# Mutating a minibinder against a DUF2958 protein

The starting design is a 78-residue minibinder that lies along a helical stretch of its target, a DUF2958 domain-containing protein from Verrucomicrobiaceae. All structures and binding effects here are predictions, not measurements, and may be mistaken.

Target sequence: MPLIPEHLRRELVLNYRITDVAPHAEVATPDHRPEVRLFTPNANAVWLLTELNPDTNVAFGLGDLGVGSPELGYIDLDELEALAAVEGFEIEVDLEFDTMRRLSEWAERARVAGRIEDW

Starting binder: MPRRRRRDLSDEEANEFFAESIGGLLEPIYERYGPKALARFFRKFAEDIEESGEPVEPRTIATKLLRFIREQEEEAAR

Backbone model:
Amino acid sequence: MPLIPEHLRRELVLNYRITDVAPHAEVATPDHRPEVRLFTPNANAVWLLTELNPDTNVAFGLGDLGVGSPELGYIDLDELEALAAVEGFEIEVDLEFDTMRRLSEWAERARVAGRIEDW
Amino acid sequence: MPRRRRRDLSDEEANEFFAESIGGLLEPIYERYGPKALARFFRKFAEDIEESGEPVEPRTIATKLLRFIREQEEEAAR
């Protein structure tokens, strides 16, 4: 079963396309709202994703590996899915996640708290 | 942290890039914001063309799509 449901994947790809085109058109890149929250039910990792490059399967978002250093960056979904296939390691999508907050707001709050907190 | 660097494209590469990008920006407007939003985009687009007389090039279309998308996102955030 794929880690991210197709309808959520499409939202991430739309955001990627907007971000990919905007600089070439000299339009300000939007500060996207995260569309996807991934988490580890048996550990302390959380990812909030805004974009997905469908050609490379690399996402962009805010990652928190539970070590006090939440960071914006690229997340290789092929690698994440391979990790999720290891027995005893589980990564789940939060199907109830919905936010009006922008990724930059999430990142700043997480920087201050040292972890991604729910708002 | 830098998110994305602007690509260096020749004029020909830029035209192809914008032309290929239009479909990727139009379809999600319908899916994300609905058919009424798409209709508003086309009406505004036609008005802009009548008023400005600008050539209709792929860059112009992509730029107007991006501007419209940004406005929809700002309205949704209120």

The binder's first and third helices cover target L14, I18, V21 and H24. Its arginine-rich N-terminal loop reaches target E51, while binder R32 and E73 form salt bridges with target E11 and R33. Each mutant is compared with its parent, the best design so far.

## L9V, F18H and A77I

Binder L9 rests on target H24, F18 on target V21, H24 and A25, and A77 grazes target R33, M100 and R102. What do L9V, F18H and A77I do together?

Predicted affinity decreases sharply, and no reliable pose emerges. A polar histidine may suit the largely nonpolar patch poorly, but the mutations cannot be judged separately.

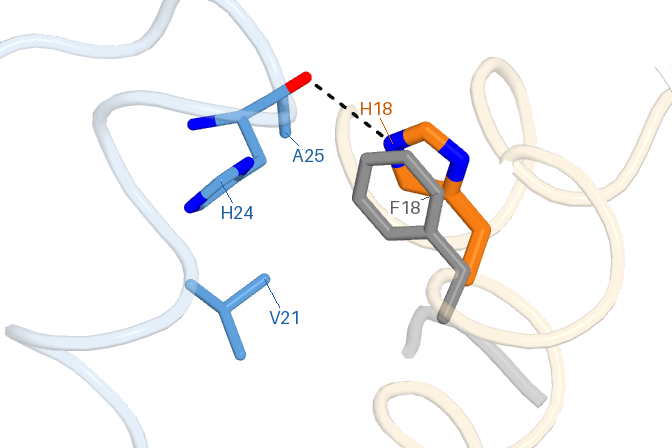
Binder F18H beside target V21, H24 and A25, with the old side chain gray, the new one orange and target residues blue. The close-ups each come from a single predicted structure, whose polar contacts are dashed; only those that persist from model to model count as bonds in the text.

## G24I

Binder G24 only brushes target R17. How does G24I, which adds a branched side chain, compare?

Predicted affinity is about the same, so the parent stays. I24 packs against target R17, and binder R7 gains a backbone hydrogen bond with target H24, without evident benefit.

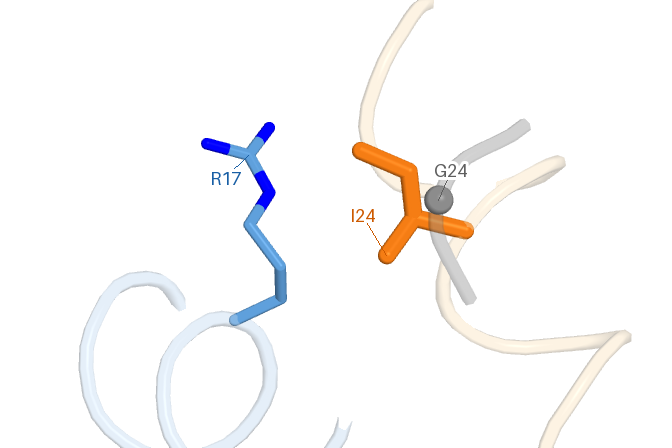
Binder G24I beside target R17.

## R3K, R4F and F17I

Binder R3 forms a salt bridge with target E51, lies against F60 and makes a backbone hydrogen bond with Y74. Binder R4 touches target Y16 and T19, and F17 covers target D20, V21 and H24. What follows from R3K, R4F and F17I?

The calculation strongly disfavors this mutant and cannot place it with confidence. Isoleucine may cover less than the flat ring did, though either loop mutation could contribute.

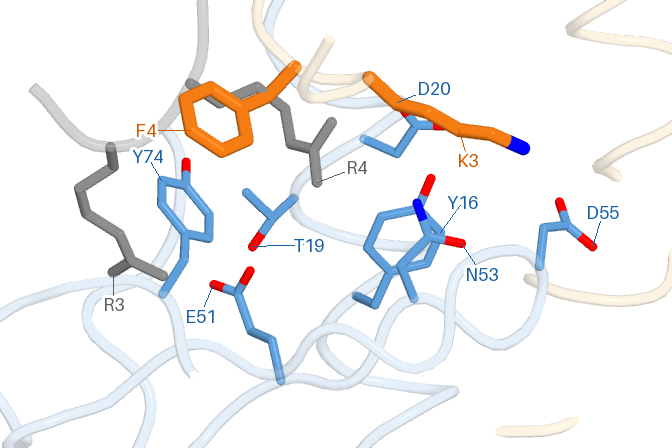
Binder R3K and R4F, laid onto the parent's pose, with target Y16, T19, D20, E51, N53, D55 and Y74.

## R7G, L25A and L66F

Binder R7 leans on target H24, L25 on target I18, and L66 on target I18, V21, A22 and V27. How does the design respond to R7G, L25A and L66F?

The combination is computed to be very unfavorable, with no dependable pose. Shrinking one nonpolar side chain while enlarging another could spoil the fit around target I18.

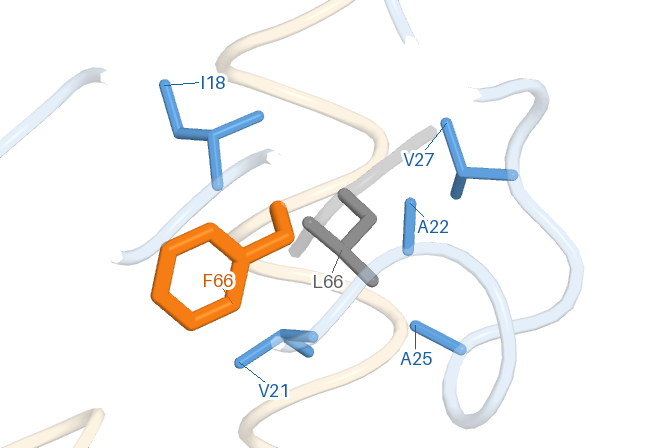
Binder L66F with target I18, V21, A22, A25 and V27.

## M1L, F18A and S21F

Binder M1 skims target L72 and G73, while F18 and S21 both meet target V21. M1L, F18A and S21F move the aromatic bulk along the first helix. What is the effect?

There is a large decrease in predicted affinity, and the pose becomes uncertain. Alanine may leave a gap, or the new ring may crowd target V21.

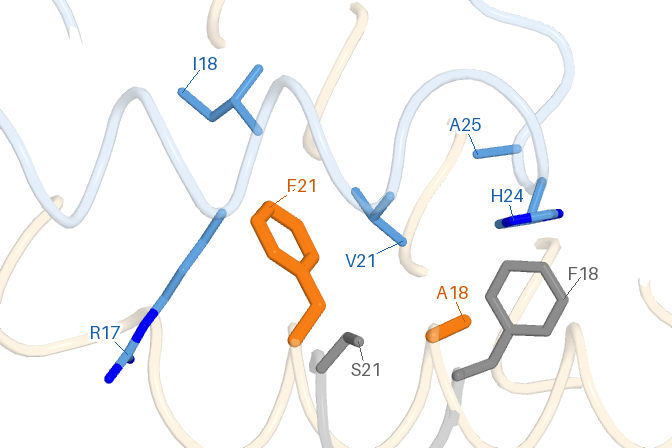
Binder S21F and F18A with target R17, I18, V21, H24 and A25.

## R3Y, F17H and L66G

Binder R3 pairs with target E51, while F17 and L66 share target V21. Where do R3Y, F17H and L66G leave the design?

They are heavily disfavored by the calculation, which finds no convincing pose. Glycine removes a nonpolar side chain and tends to destabilize helices, making L66G a plausible but unproven cause.

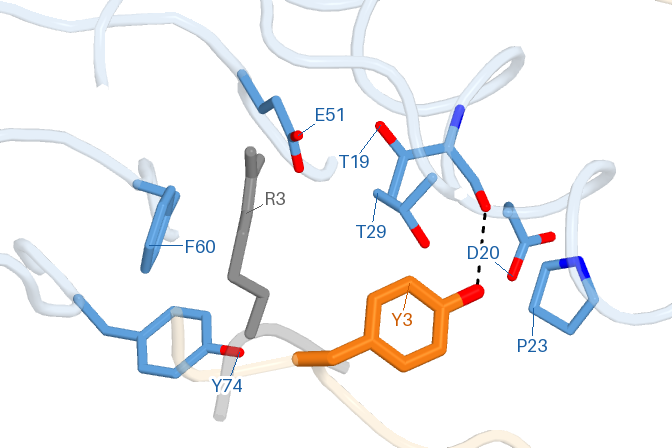
Binder R3Y with target T19, D20, P23, T29, E51, F60 and Y74.

## R7L

Binder R7 lies against target H24. What happens when R7L removes its charge?

The calculation has no real preference, and the parent is kept. Leucine also packs on target H24, suggesting that this contact needs no positive charge.

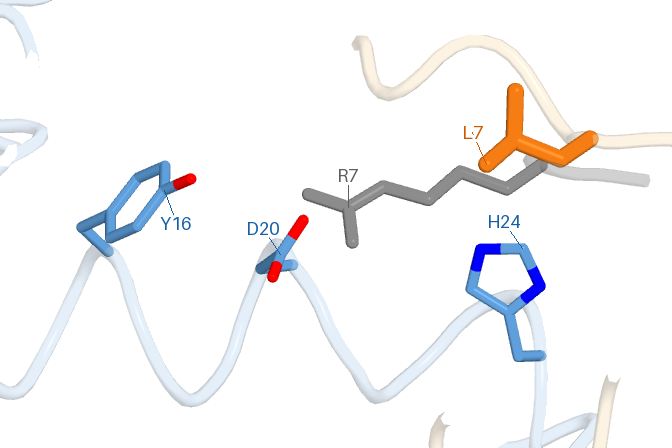
Binder R7L with target Y16, D20 and H24.

## E73Q

Binder E73 forms a salt bridge with target R33. How does the similarly sized but uncharged E73Q fare?

Predicted affinity barely moves, so the mutation is not retained. Q73 hydrogen-bonds to target N15, while binder R32 loses its hydrogen bonds to N15 and the E11 backbone. Binder R3, R4 and T63 newly touch target T19, Y74 and A25, respectively. The gains and losses may cancel.

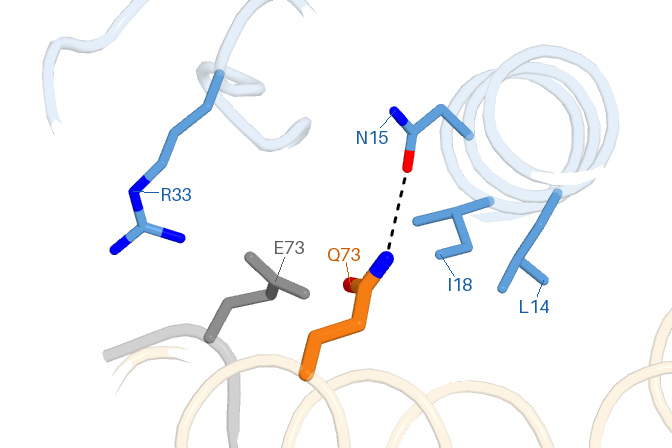
Binder E73Q with target L14, N15, I18 and R33.

## R3M, F18K and E73D

Binder R3 and E73 pair with target E51 and R33, and F18 covers target V21, H24 and A25. What comes of R3M, F18K and E73D?

Predicted affinity decreases, and no trustworthy pose remains. Since E73Q gives up its salt bridge at little cost, lysine's charge on a largely nonpolar patch is a likelier suspect than E73D.

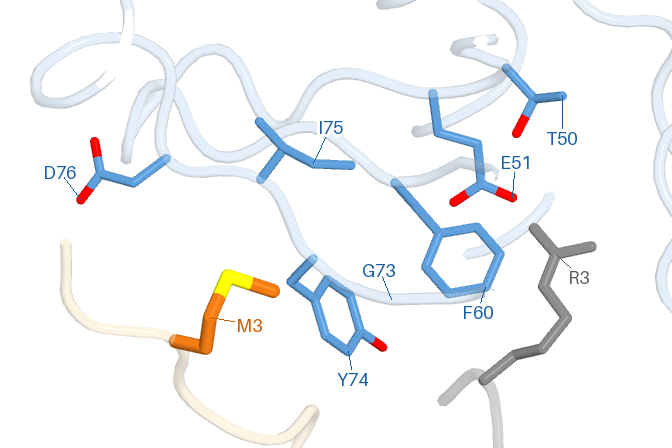
Binder R3M, laid onto the parent's pose, with target T50, E51, F60, G73, Y74, I75 and D76.

## R3Q

Binder R3 engages target E51, F60 and Y74. What does R3Q do on its own?

It is computed to be roughly neutral, leaving the parent in place. Q3 makes no lasting contact with the target, so the arginine appears dispensable. This points suspicion toward the other mutations in the earlier mutants that altered R3.

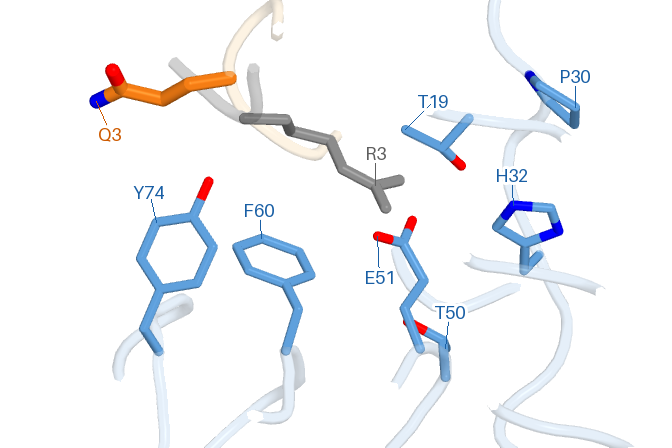
Binder R3Q with target T19, P30, H32, T50, E51, F60 and Y74.

## L25D, R32E and A62L

Binder L25 touches target I18, and A62 grazes target V21. Binder R32 pairs with target E11, lies on L14 and hydrogen-bonds to N15 and the E11 backbone. How are L25D, R32E and A62L received?

The calculation disfavors them by a wide margin and yields no credible pose. Aspartate beside nonpolar target I18 and glutamate facing acidic target E11 could both be costly, as could the added bulk at binder position 62.

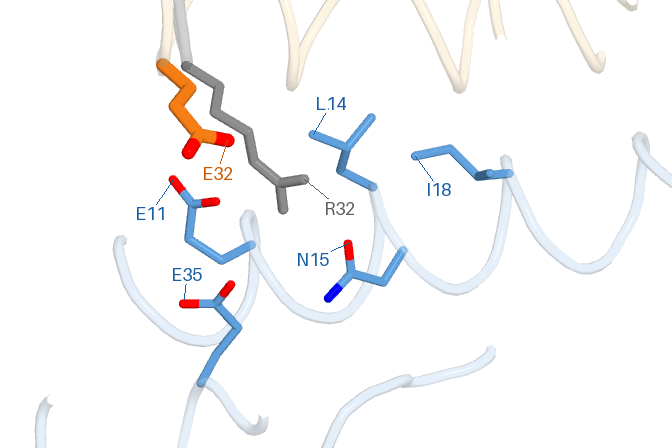
Binder R32E, laid onto the parent's pose, with target E11, L14, N15, I18 and E35.

## F18L

Binder F18 sits on target V21, H24 and A25. What changes when F18L replaces the ring with a smaller aliphatic group?

Predicted affinity increases greatly, and this mutant becomes the parent. L18 keeps the contacts with target V21 and H24, and binder E31 gains a salt bridge with target R10. Leucine may let the helix seat better while preserving nonpolar cover that histidine, alanine and lysine would supply less well.

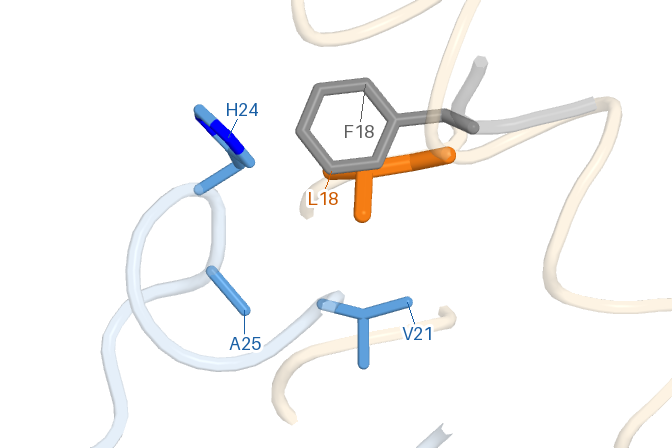
Binder F18L with target V21, H24 and A25.

## R6K

In the F18L parent, binder R6 scarcely reaches target H24. What is the result of R6K, which keeps the charge?

Predicted affinity is essentially unchanged, and R6 stays. K6 rests against target P23 and H24, and binder R7 gains a salt bridge with target D20. Contacts from a presumably flexible loop may add little.

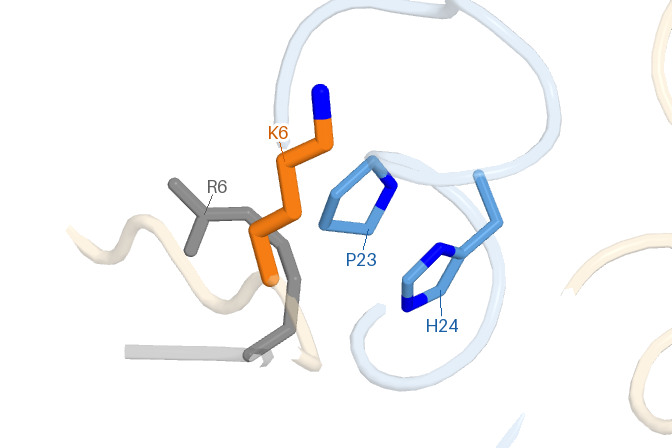
Binder R6K with target P23 and H24.

## L25F

In this parent, binder L25 packs against target R17. How does the larger L25F perform?

It is computed to be highly unfavorable and is dropped. F25 touches target L14, R17, I18 and V21, so the contacts alone do not explain the loss. The ring may wedge the helices out of their preferred fit.

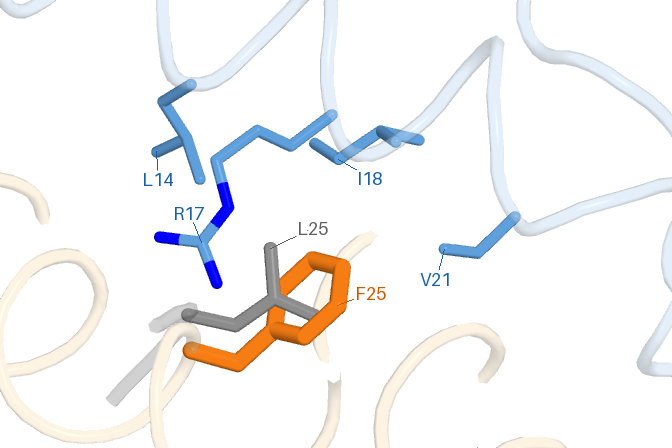
Binder L25F with target L14, R17, I18 and V21.

## M1L

Binder M1 now just grazes target F60. What does M1L do by itself?

The calculation rates it about level with the parent, which is retained. L1 only skims target L72 and G73, and binder R4 gains a backbone hydrogen bond with target Y74. The terminus probably contributes little.

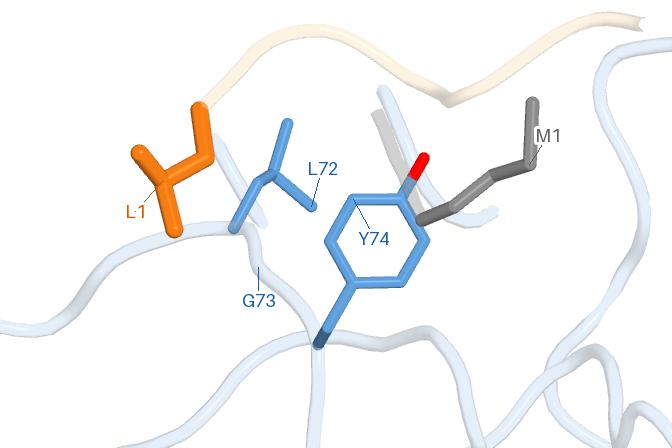
Binder M1L, with the parent laid onto the new pose, beside target L72, G73 and Y74.

## A14N, G24I and E51N

Binder A14 touches target H24, whereas binder G24 and E51 have no persistent target contact. What do A14N, G24I and E51N bring?

The calculation favors this mutant, and all three mutations carry forward. N14 hydrogen-bonds to both the side chain and backbone of target H24, I24 packs on target R17, and N51 still makes no steady contact. Binder R6 and R7 gain salt bridges with target E26 and D20, and R4 gains contact with target T19. Meanwhile, binder L18 leaves target V21, L25 leaves target R17, and R59 loses its hydrogen bond to the target H24 backbone.

The asparagine's hydrogen bonds are a plausible source of the gain, since G24I alone was neutral in the starting design, but no mutant isolates them.

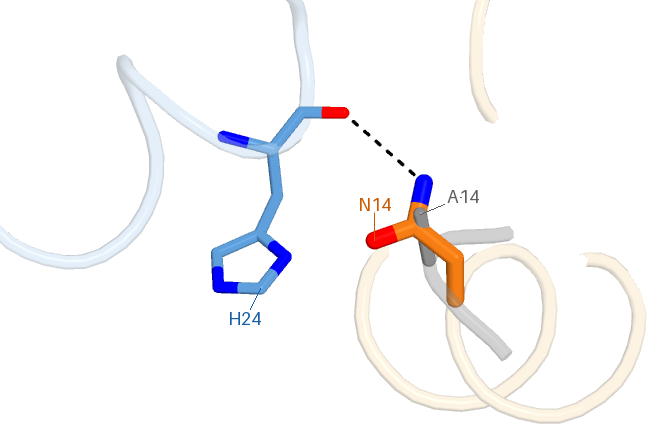
Binder A14N beside target H24.

## The resulting design

The best design carries A14N, F18L, G24I and E51N. Its predicted affinity is far above that of the start, and its interface is modelled with confidence.

Final binder: MPRRRRRDLSDEENNEFLAESIGILLEPIYERYGPKALARFFRKFAEDIENSGEPVEPRTIATKLLRFIREQEEEAAR

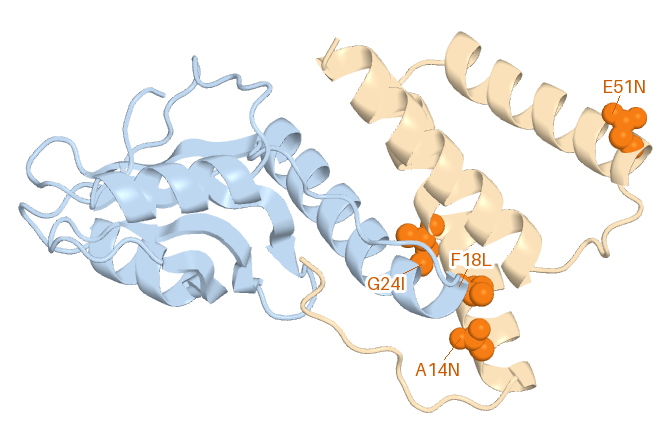
The whole final complex, with the target pale blue, the binder pale orange and side chains that differ from the start as orange spheres.

## What this target wants

The predictions favor well-fitted nonpolar side chains along the target's helical face. Binder F17, L18, P28, L66 and I69 together cover target L14, I18, V21, A22, H24, A25 and V27. The clearest lessons concern size: leucine is strongly preferred to phenylalanine at both binder positions 18 and 25.

Around this core, the favored design offers complementary polar groups. Binder N14 hydrogen-bonds to target H24, and binder E31, R32 and R59 pair with target R10, E11 and E26, respectively, although none is tested alone. Binder positions 1, 3, 6, 7 and 73 each tolerate a single substitution with little predicted effect.

The calculations argue against extra bulk at binder position 25, even when it adds contacts. Less certainly, because the evidence comes from combined mutations, they discourage charged or very small residues in the nonpolar core and an acidic residue facing target E11.